Scientist: What stands out at this site is an arginine on a target helix, a long, positively charged side chain that a binder can pair with acids or pack against. The target is a DUF24-family transcriptional regulator from Lactobacillaceae, related to MarR and PadR, and the binder is a 66-residue minibinder. These are the sequences we start from.

Target: MVSAYNCDSGCPVQNTLQFISGKWKSVILYHIFKNNVLRFSELQAKLPYVSKRMLAKQLSELETDGIVAKRVYPVIPVKTEYRMTTFGESLRPVIKAIEQWGSEHTDEIGVLANTQIQENH
Starting binder: PISEKEFNAIVKEIKRVLKDMVKSGKISEDDASMKFFLMLDEMEDYYKANGDTQGVALVNAAADAN

In silico complex, binder last:
């Protein structure tokens, strides 16, 4: 369920995070942005470490929140695809910024994960 | 608390209904897979709310098996 908080300060960050804060939601969106449209089975193939159960749950939440839309193709066998809604497309710069920060700090994150601190310049 | 026999019967019926919907062209196989796991999640929520730890364990086993 979508909520809106009083936005005197910090609230826009909280309002935004409600849409992408699930364990895999931002990664799901990254793949949909990268590929334009994906089936559930294709998403699972890109995220083999995520259970079908978790992927189904998070994808369903993104649909309920109006971020992604399901399209049904009347072919045999019937095919279902997911793509960004108009509202969901507005998250593209946000997902890009998340990816860019992660990419820029990959070495630093790797060092922190191994409990060793190394300078990575 | 739900028995394994009762639980398995429910899951079998869910699979049958979803399979029939795919066969009749009402939904895709991908959509049936999503619906199956979403229904398992609803069942887990029900069992948790009623303190049915066996029901929760059965849901988790069914999710892992599919």

Colleague: That arginine is the target's Arg53. In the starting model, the binder's Asp41 and Glu44, both on its second helix, form salt bridges with it, and Asn60 on the third helix hydrogen-bonds to it. Beside it lies a greasier patch of target residues, Phe40, Ala56, Leu59 and Tyr82, with Ser60 at its edge; binder Met34 packs there. At the other end, target Lys70 faces binder Asp31, and Val78 and Thr80 meet binder Ser28. Structures and effects alike come from computation; they are plausible, but no experiment has checked them.

Scientist: Take the first design: isoleucine in place of Asp30 and lysine in place of Met34, both on the binder's second helix. How does it compare with the starting parent?

Colleague: Predicted affinity is much lower, so the parent stays. Asp30 packed on target Phe40 and hydrogen-bonded to Ser41, while Met34 filled the greasy patch. With both mutations the model finds no reliable placement for the binder. A likely reason is that lysine brings charge into a nonpolar patch and isoleucine cannot replace aspartate's polar contact, though the pair can't be separated here.

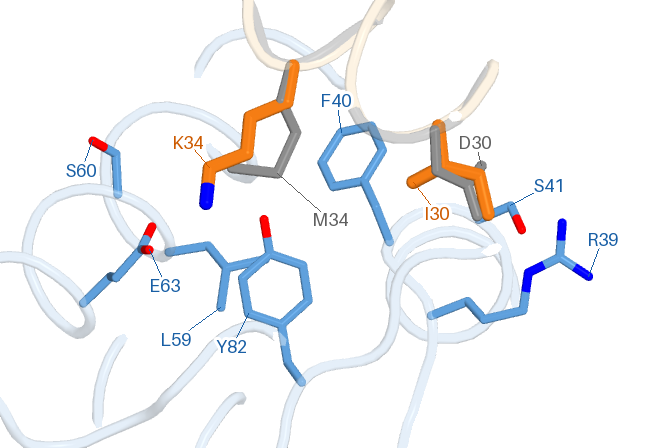
Isoleucine in place of Asp30 and lysine in place of Met34, laid onto the earlier design's pose, with the old side chains gray, the new ones orange and target residues such as Phe40, Ser41 and Tyr82 blue. Here and below, any dashes link polar atoms that lie close in one sampled model; the description keeps to bonds found in a majority of the models.

Scientist: Now a single mutation facing Arg53: serine in place of Asp41.

Colleague: This one is predicted to stabilize the complex, and it becomes the parent. That is surprising, because the salt bridge from Asp41 to target Arg53 is gone and Ser41 only packs against the arginine. Glu44 still pairs with Arg53, which may be why the loss is tolerated. Nearby, Leu38 now also packs on target Ala56 and Leu40 on Arg53, but these shifts don't fully explain the gain.

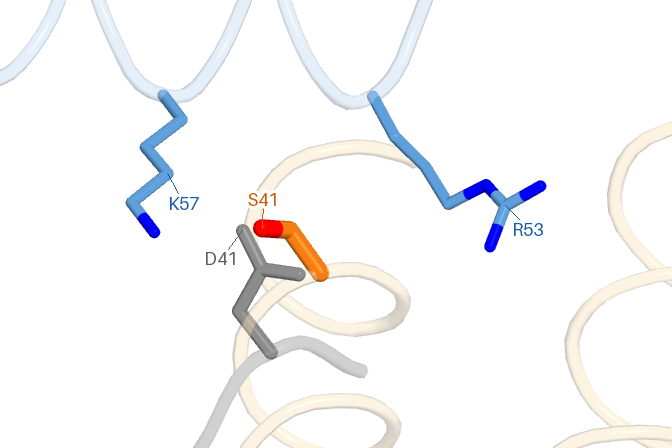
Serine in place of Asp41, shown with target Arg53 and Lys57.

Scientist: From that parent, three mutations together: glycine in place of Ser28 in the loop before the second helix, leucine in place of Phe37, and valine in place of Ser41.

Colleague: Predicted affinity falls a long way, and the parent is kept. Ser28 packed on target Val78 and Lys79 and hydrogen-bonded to Thr80; Gly28 hardly reaches Val78. Leu37 still packs on Lys52 and Arg53 and adds Phe40 and Ala56, while Val41 touches Arg53 and Lys57. Binder Asp45 also loses its salt bridge with Lys57. The missing polar side chain at 28 may contribute, but no one mutation can be blamed.

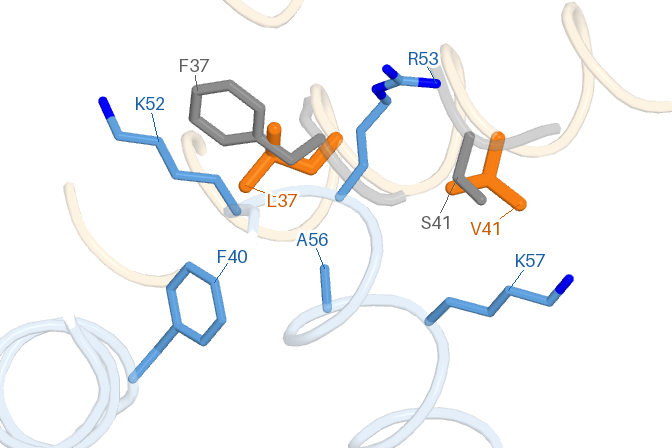
Leucine in place of Phe37 and valine in place of Ser41, near target Phe40, Lys52, Arg53, Ala56 and Lys57.

Scientist: Next, histidine in place of Leu38, aspartate in place of Ser41, and phenylalanine in place of Tyr47, all on the second helix.

Colleague: The design is predicted to destabilize the complex, so the parent is unchanged. Asp41 recovers its salt bridge with target Arg53, yet that doesn't rescue the design. Leu38 packed on Ala56 and Ser60, whereas His38 makes no lasting contact; a more polar ring may suit that spot less well. Residue 47 touches nothing on the target before or after. The three effects remain mixed.

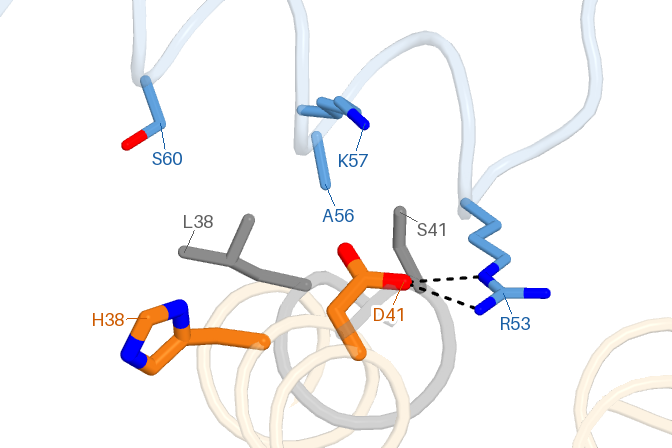
Histidine in place of Leu38 and aspartate in place of Ser41, near target Arg53, Ala56, Lys57 and Ser60.

Scientist: What about keeping the charge but lengthening the side chain: glutamate in place of Asp31, near the start of the second helix?

Colleague: Predicted affinity is lower, and the parent stands. Glu31 keeps the salt bridge with target Lys70 and trades packing on Thr80 for a hydrogen bond to it. Ser28 loses its packing on Lys79. On paper the exchange looks nearly even, so the contacts don't clearly account for the drop.

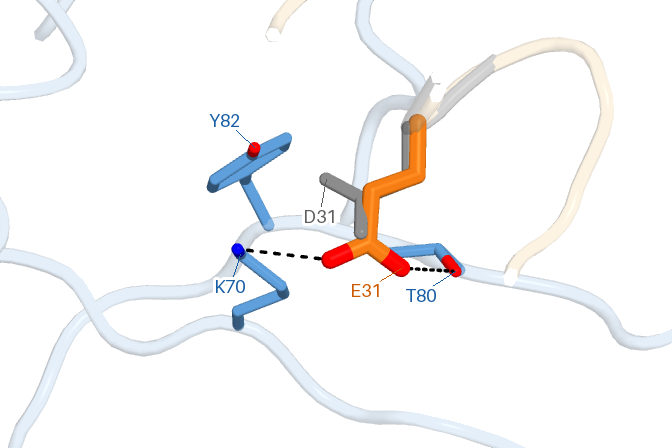
Glutamate in place of Asp31, near target Lys70, Thr80 and Tyr82.

Scientist: Then a pair: aspartate in place of Ser28 in the loop, and tyrosine in place of Phe37 on the helix.

Colleague: Higher predicted affinity, and a new parent carrying both mutations. Asp28 keeps the packing on target Val78 and Lys79, hydrogen-bonds to the backbone of Thr80, and gains a salt bridge with Arg39. Tyr37 packs on Lys52 and Arg53 just as Phe37 did. The added charge pairing at 28 is a reasonable explanation, though this design alone doesn't isolate it.

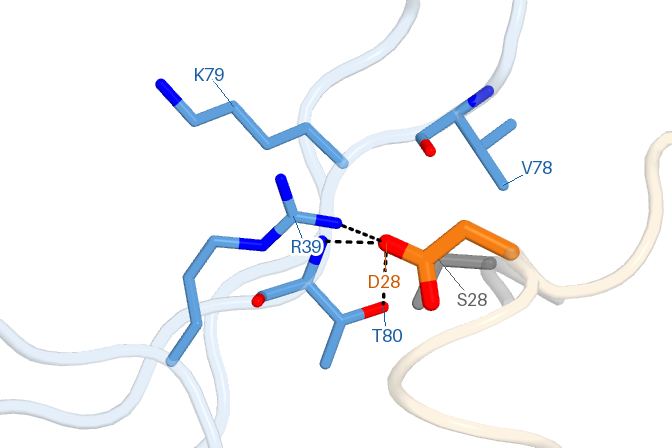
Aspartate in place of Ser28, near target Arg39, Val78, Lys79 and Thr80.

Scientist: With that parent, does glutamate in place of Asp31 behave differently when phenylalanine also comes back in place of Tyr37?

Colleague: Predicted affinity barely moves, so the parent is retained. Glu31 keeps its salt bridge with target Lys70, packs on Lys70 and Thr80, and adds a hydrogen bond to Tyr82. Phe37 covers Lys52 and Arg53 as Tyr37 did. The extra polar contact brings no visible benefit, and opposing effects of the two mutations could be hidden.

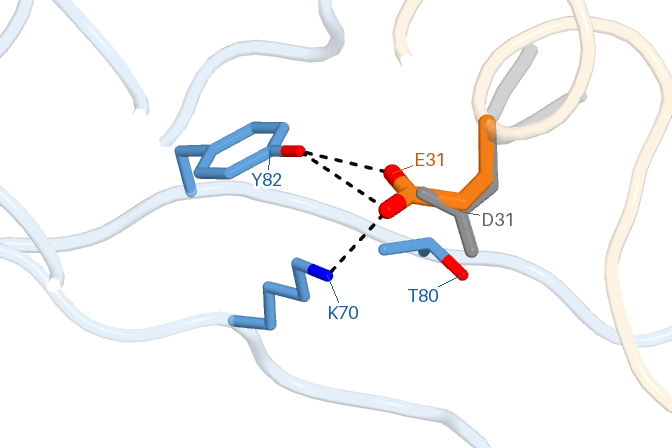
Glutamate in place of Asp31 in the Asp28 background, near target Lys70, Thr80 and Tyr82.

Scientist: And the same two mutations with alanine in place of Lys12, on the first helix?

Colleague: Again there is no real change in predicted affinity, and the parent remains. Residue 12 doesn't contact the target as lysine or as alanine, which fits its having little influence. Glu31 and Phe37 make the same contacts as in the previous design.

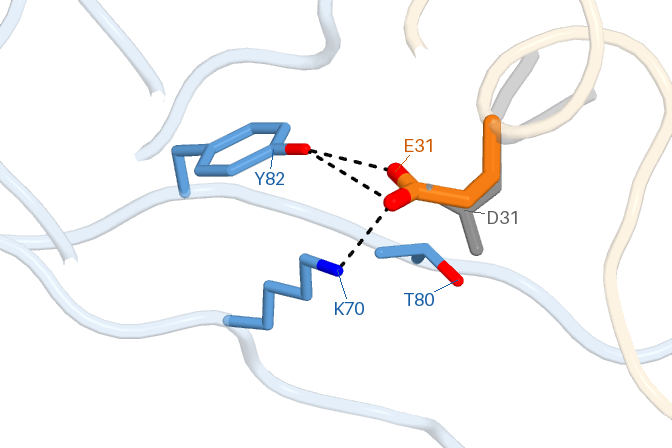
Glutamate in place of Asp31, in the design that also changes Lys12, near target Lys70, Thr80 and Tyr82.

Scientist: Now phenylalanine in place of Tyr37, lysine in place of Glu42, and isoleucine in place of Val59 on the third helix. Asp31 stays.

Colleague: The trio is predicted to stabilize the complex, and all three mutations carry forward. Yet the listed contacts hardly differ: Phe37 packs on target Lys52 and Arg53, Ile59 packs on Arg53 as Val59 did, and residue 42 touches nothing in either form. Isoleucine's slightly larger nonpolar side chain might help, but the contacts don't show where the gain comes from.

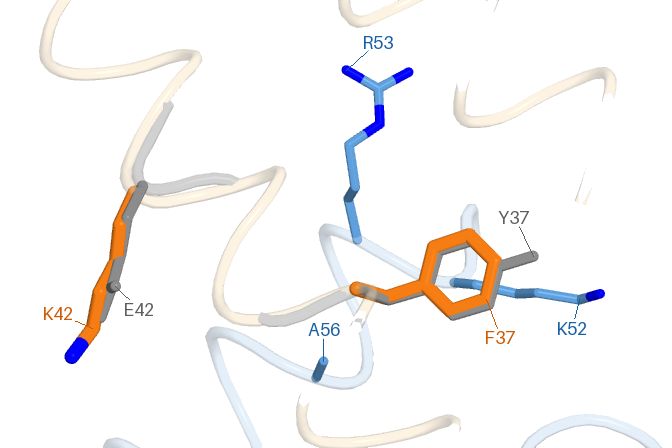
Phenylalanine in place of Tyr37 and lysine in place of Glu42, near target Lys52, Arg53 and Ala56.

Scientist: The loop before the second helix has small contacts with Val78. Suppose it gets bulkier: leucine in place of Gly25 and phenylalanine in place of Ile27.

Colleague: Predicted affinity drops, and the parent holds. Gly25 and Ile27 only graze target Val78. Leu25 does no more, and Phe27 adds just a slight touch on Thr80. The added nonpolar bulk seems to buy little contact, though that doesn't explain why the design gets worse.

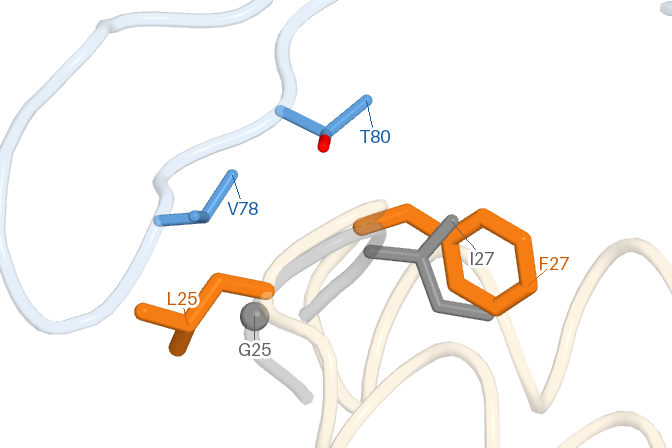
Leucine in place of Gly25 and phenylalanine in place of Ile27, near target Val78 and Thr80.

Scientist: Back to Arg53. What does arginine in place of Glu44 do?

Colleague: It is predicted to destabilize the complex severely; the parent stays. Glu44 formed a salt bridge with target Arg53. Arg44 would set positive charge against positive charge, a likely reason the model no longer settles on a trustworthy arrangement.

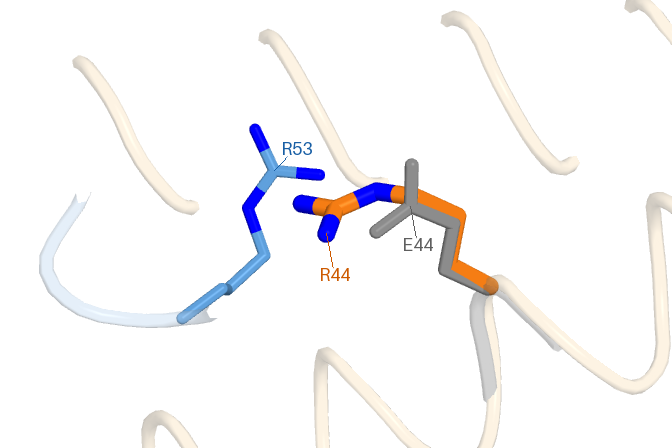
Arginine in place of Glu44, laid onto the earlier design's pose, near target Arg53.

Scientist: Another triple: tryptophan in place of Asp28, glycine in place of Phe37, and glycine in place of Ala63 on the third helix.

Colleague: Much lower predicted affinity, with the parent retained. Asp28 had its salt bridge with target Arg39, and Phe37 and Ala63 both packed on Arg53. The model can't place this design dependably. Tryptophan lacks aspartate's charge and the glycines remove side-chain packing, so each could contribute, in unknown shares.

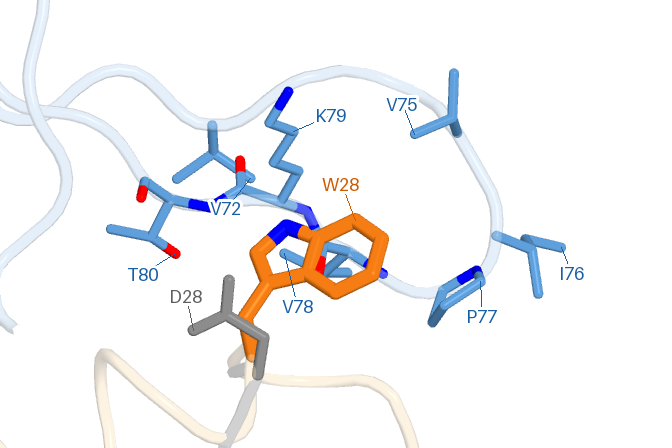
Tryptophan in place of Asp28, laid onto the earlier design's pose, near target residues including Val78, Lys79 and Thr80.

Scientist: Met34 sits in the greasy patch. Is another nonpolar residue enough there, say isoleucine in place of Met34?

Colleague: No: predicted affinity is far lower, and the parent is unchanged. Met34 packed on target Phe40, Ala56 and Ser60; Ile34 keeps Phe40 and picks up Tyr82 but loses the other two. Asp30 even gains a salt bridge with Arg39, without rescuing the design. Isoleucine's shorter, branched side chain probably fills this patch less well.

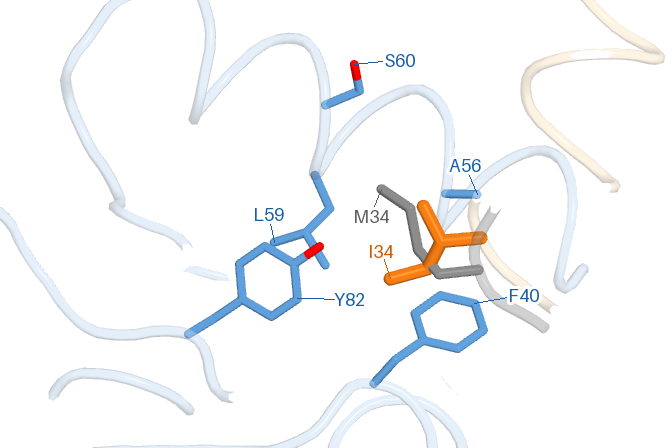
Isoleucine in place of Met34, near target Phe40, Ala56, Leu59, Ser60 and Tyr82.

Scientist: Can the loop change be tested by itself, with serine in place of Asp28?

Colleague: That reversal lowers predicted affinity, so Asp28 stays in the parent. Ser28 still packs on target Val78 and hydrogen-bonds to Thr80, but the salt bridge with Arg39 and the packing on Lys79 disappear. Losing the negative charge is the likely cause, and it supports aspartate's contribution in the earlier pair.

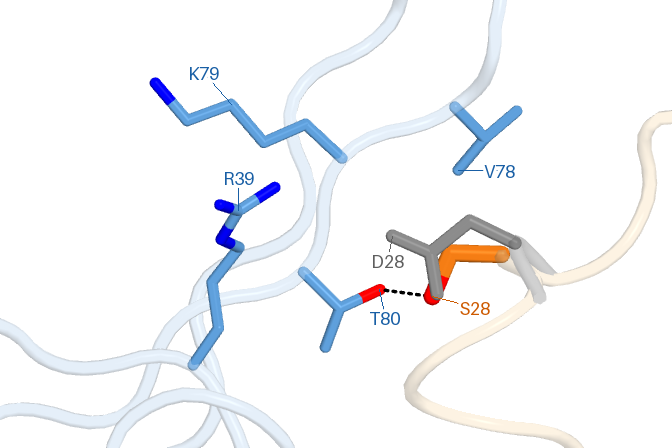
Serine in place of Asp28, near target Arg39, Val78, Lys79 and Thr80.

Scientist: And glycine in place of Leu38, on the second helix?

Colleague: It is predicted to destabilize the complex, leaving the parent as it was. Leu38 packed on target Ala56 and Ser60; Gly38 scarcely meets Ala56. The lost nonpolar side chain is a sufficient explanation, although glycine can also loosen a helix.

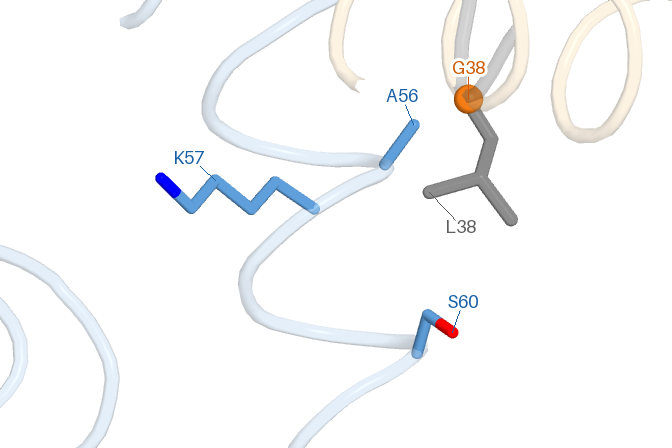
Glycine in place of Leu38, near target Ala56, Lys57 and Ser60.

Scientist: Finally, Asp30 alone: threonine in its place, still able to hydrogen-bond.

Colleague: Predicted affinity is far lower, and the parent stands. Thr30 keeps its hydrogen bonds to target Ser41 and packing on Arg39, but loses both the packing on Phe40 and the hydrogen bond to that residue's backbone. Threonine is also uncharged, which may matter beside Arg39.

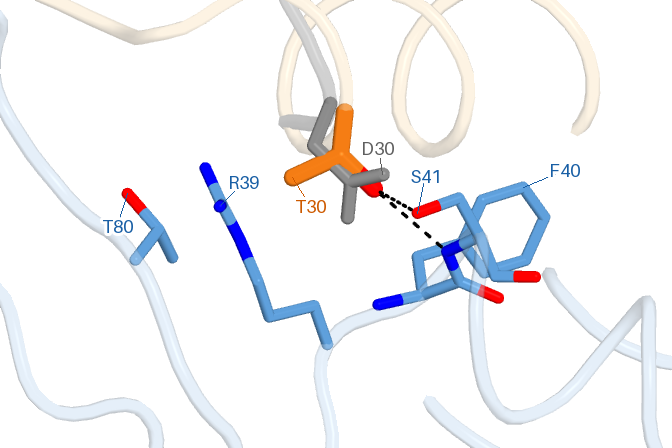
Threonine in place of Asp30, near target Arg39, Phe40, Ser41 and Thr80.

Scientist: So which design is best overall?

Colleague: The one carrying Asp28, Ser41, Lys42 and Ile59, with Phe37 as at the start. Its predicted affinity is far higher than the starting design's.

Final binder: PISEKEFNAIVKEIKRVLKDMVKSGKIDEDDASMKFFLMLSKMEDYYKANGDTQGVALINAAADAN

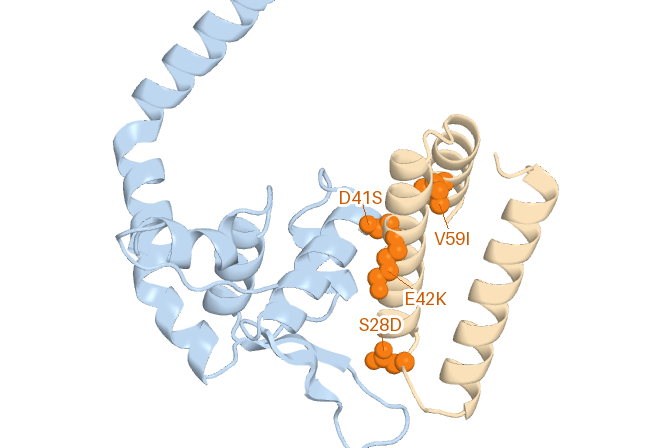
The whole final complex, with the target pale blue, the binder pale orange and the side chains that differ from the start as orange spheres.

Scientist: What does this target want from a binder?

Colleague: The predictions favor acids where the target is basic: Asp28 by Arg39, Asp31 by Lys70, Glu44 by Arg53. Asp30 also matters, for its contacts with Phe40 and Ser41; threonine doesn't replace it. For Asp31, glutamate is worse alone and neutral alongside Phe37, so extra length earns nothing.

More charge isn't always better. At 41, serine beats aspartate in the direct comparison, while valine appears only in a poor triple. Position 34 favors methionine over isoleucine, and lysine fares badly there in a pair. Position 38 favors leucine; glycine is worse, and histidine is doubtful because it came with other changes.

Around Arg53, an aromatic at 37 and nonpolar residues at 59 and 63 fit the modelled packing, but their separate contributions are unresolved. What to avoid is positive charge at 44, loss of the acid at 28, and added bulk at 25 and 27 together.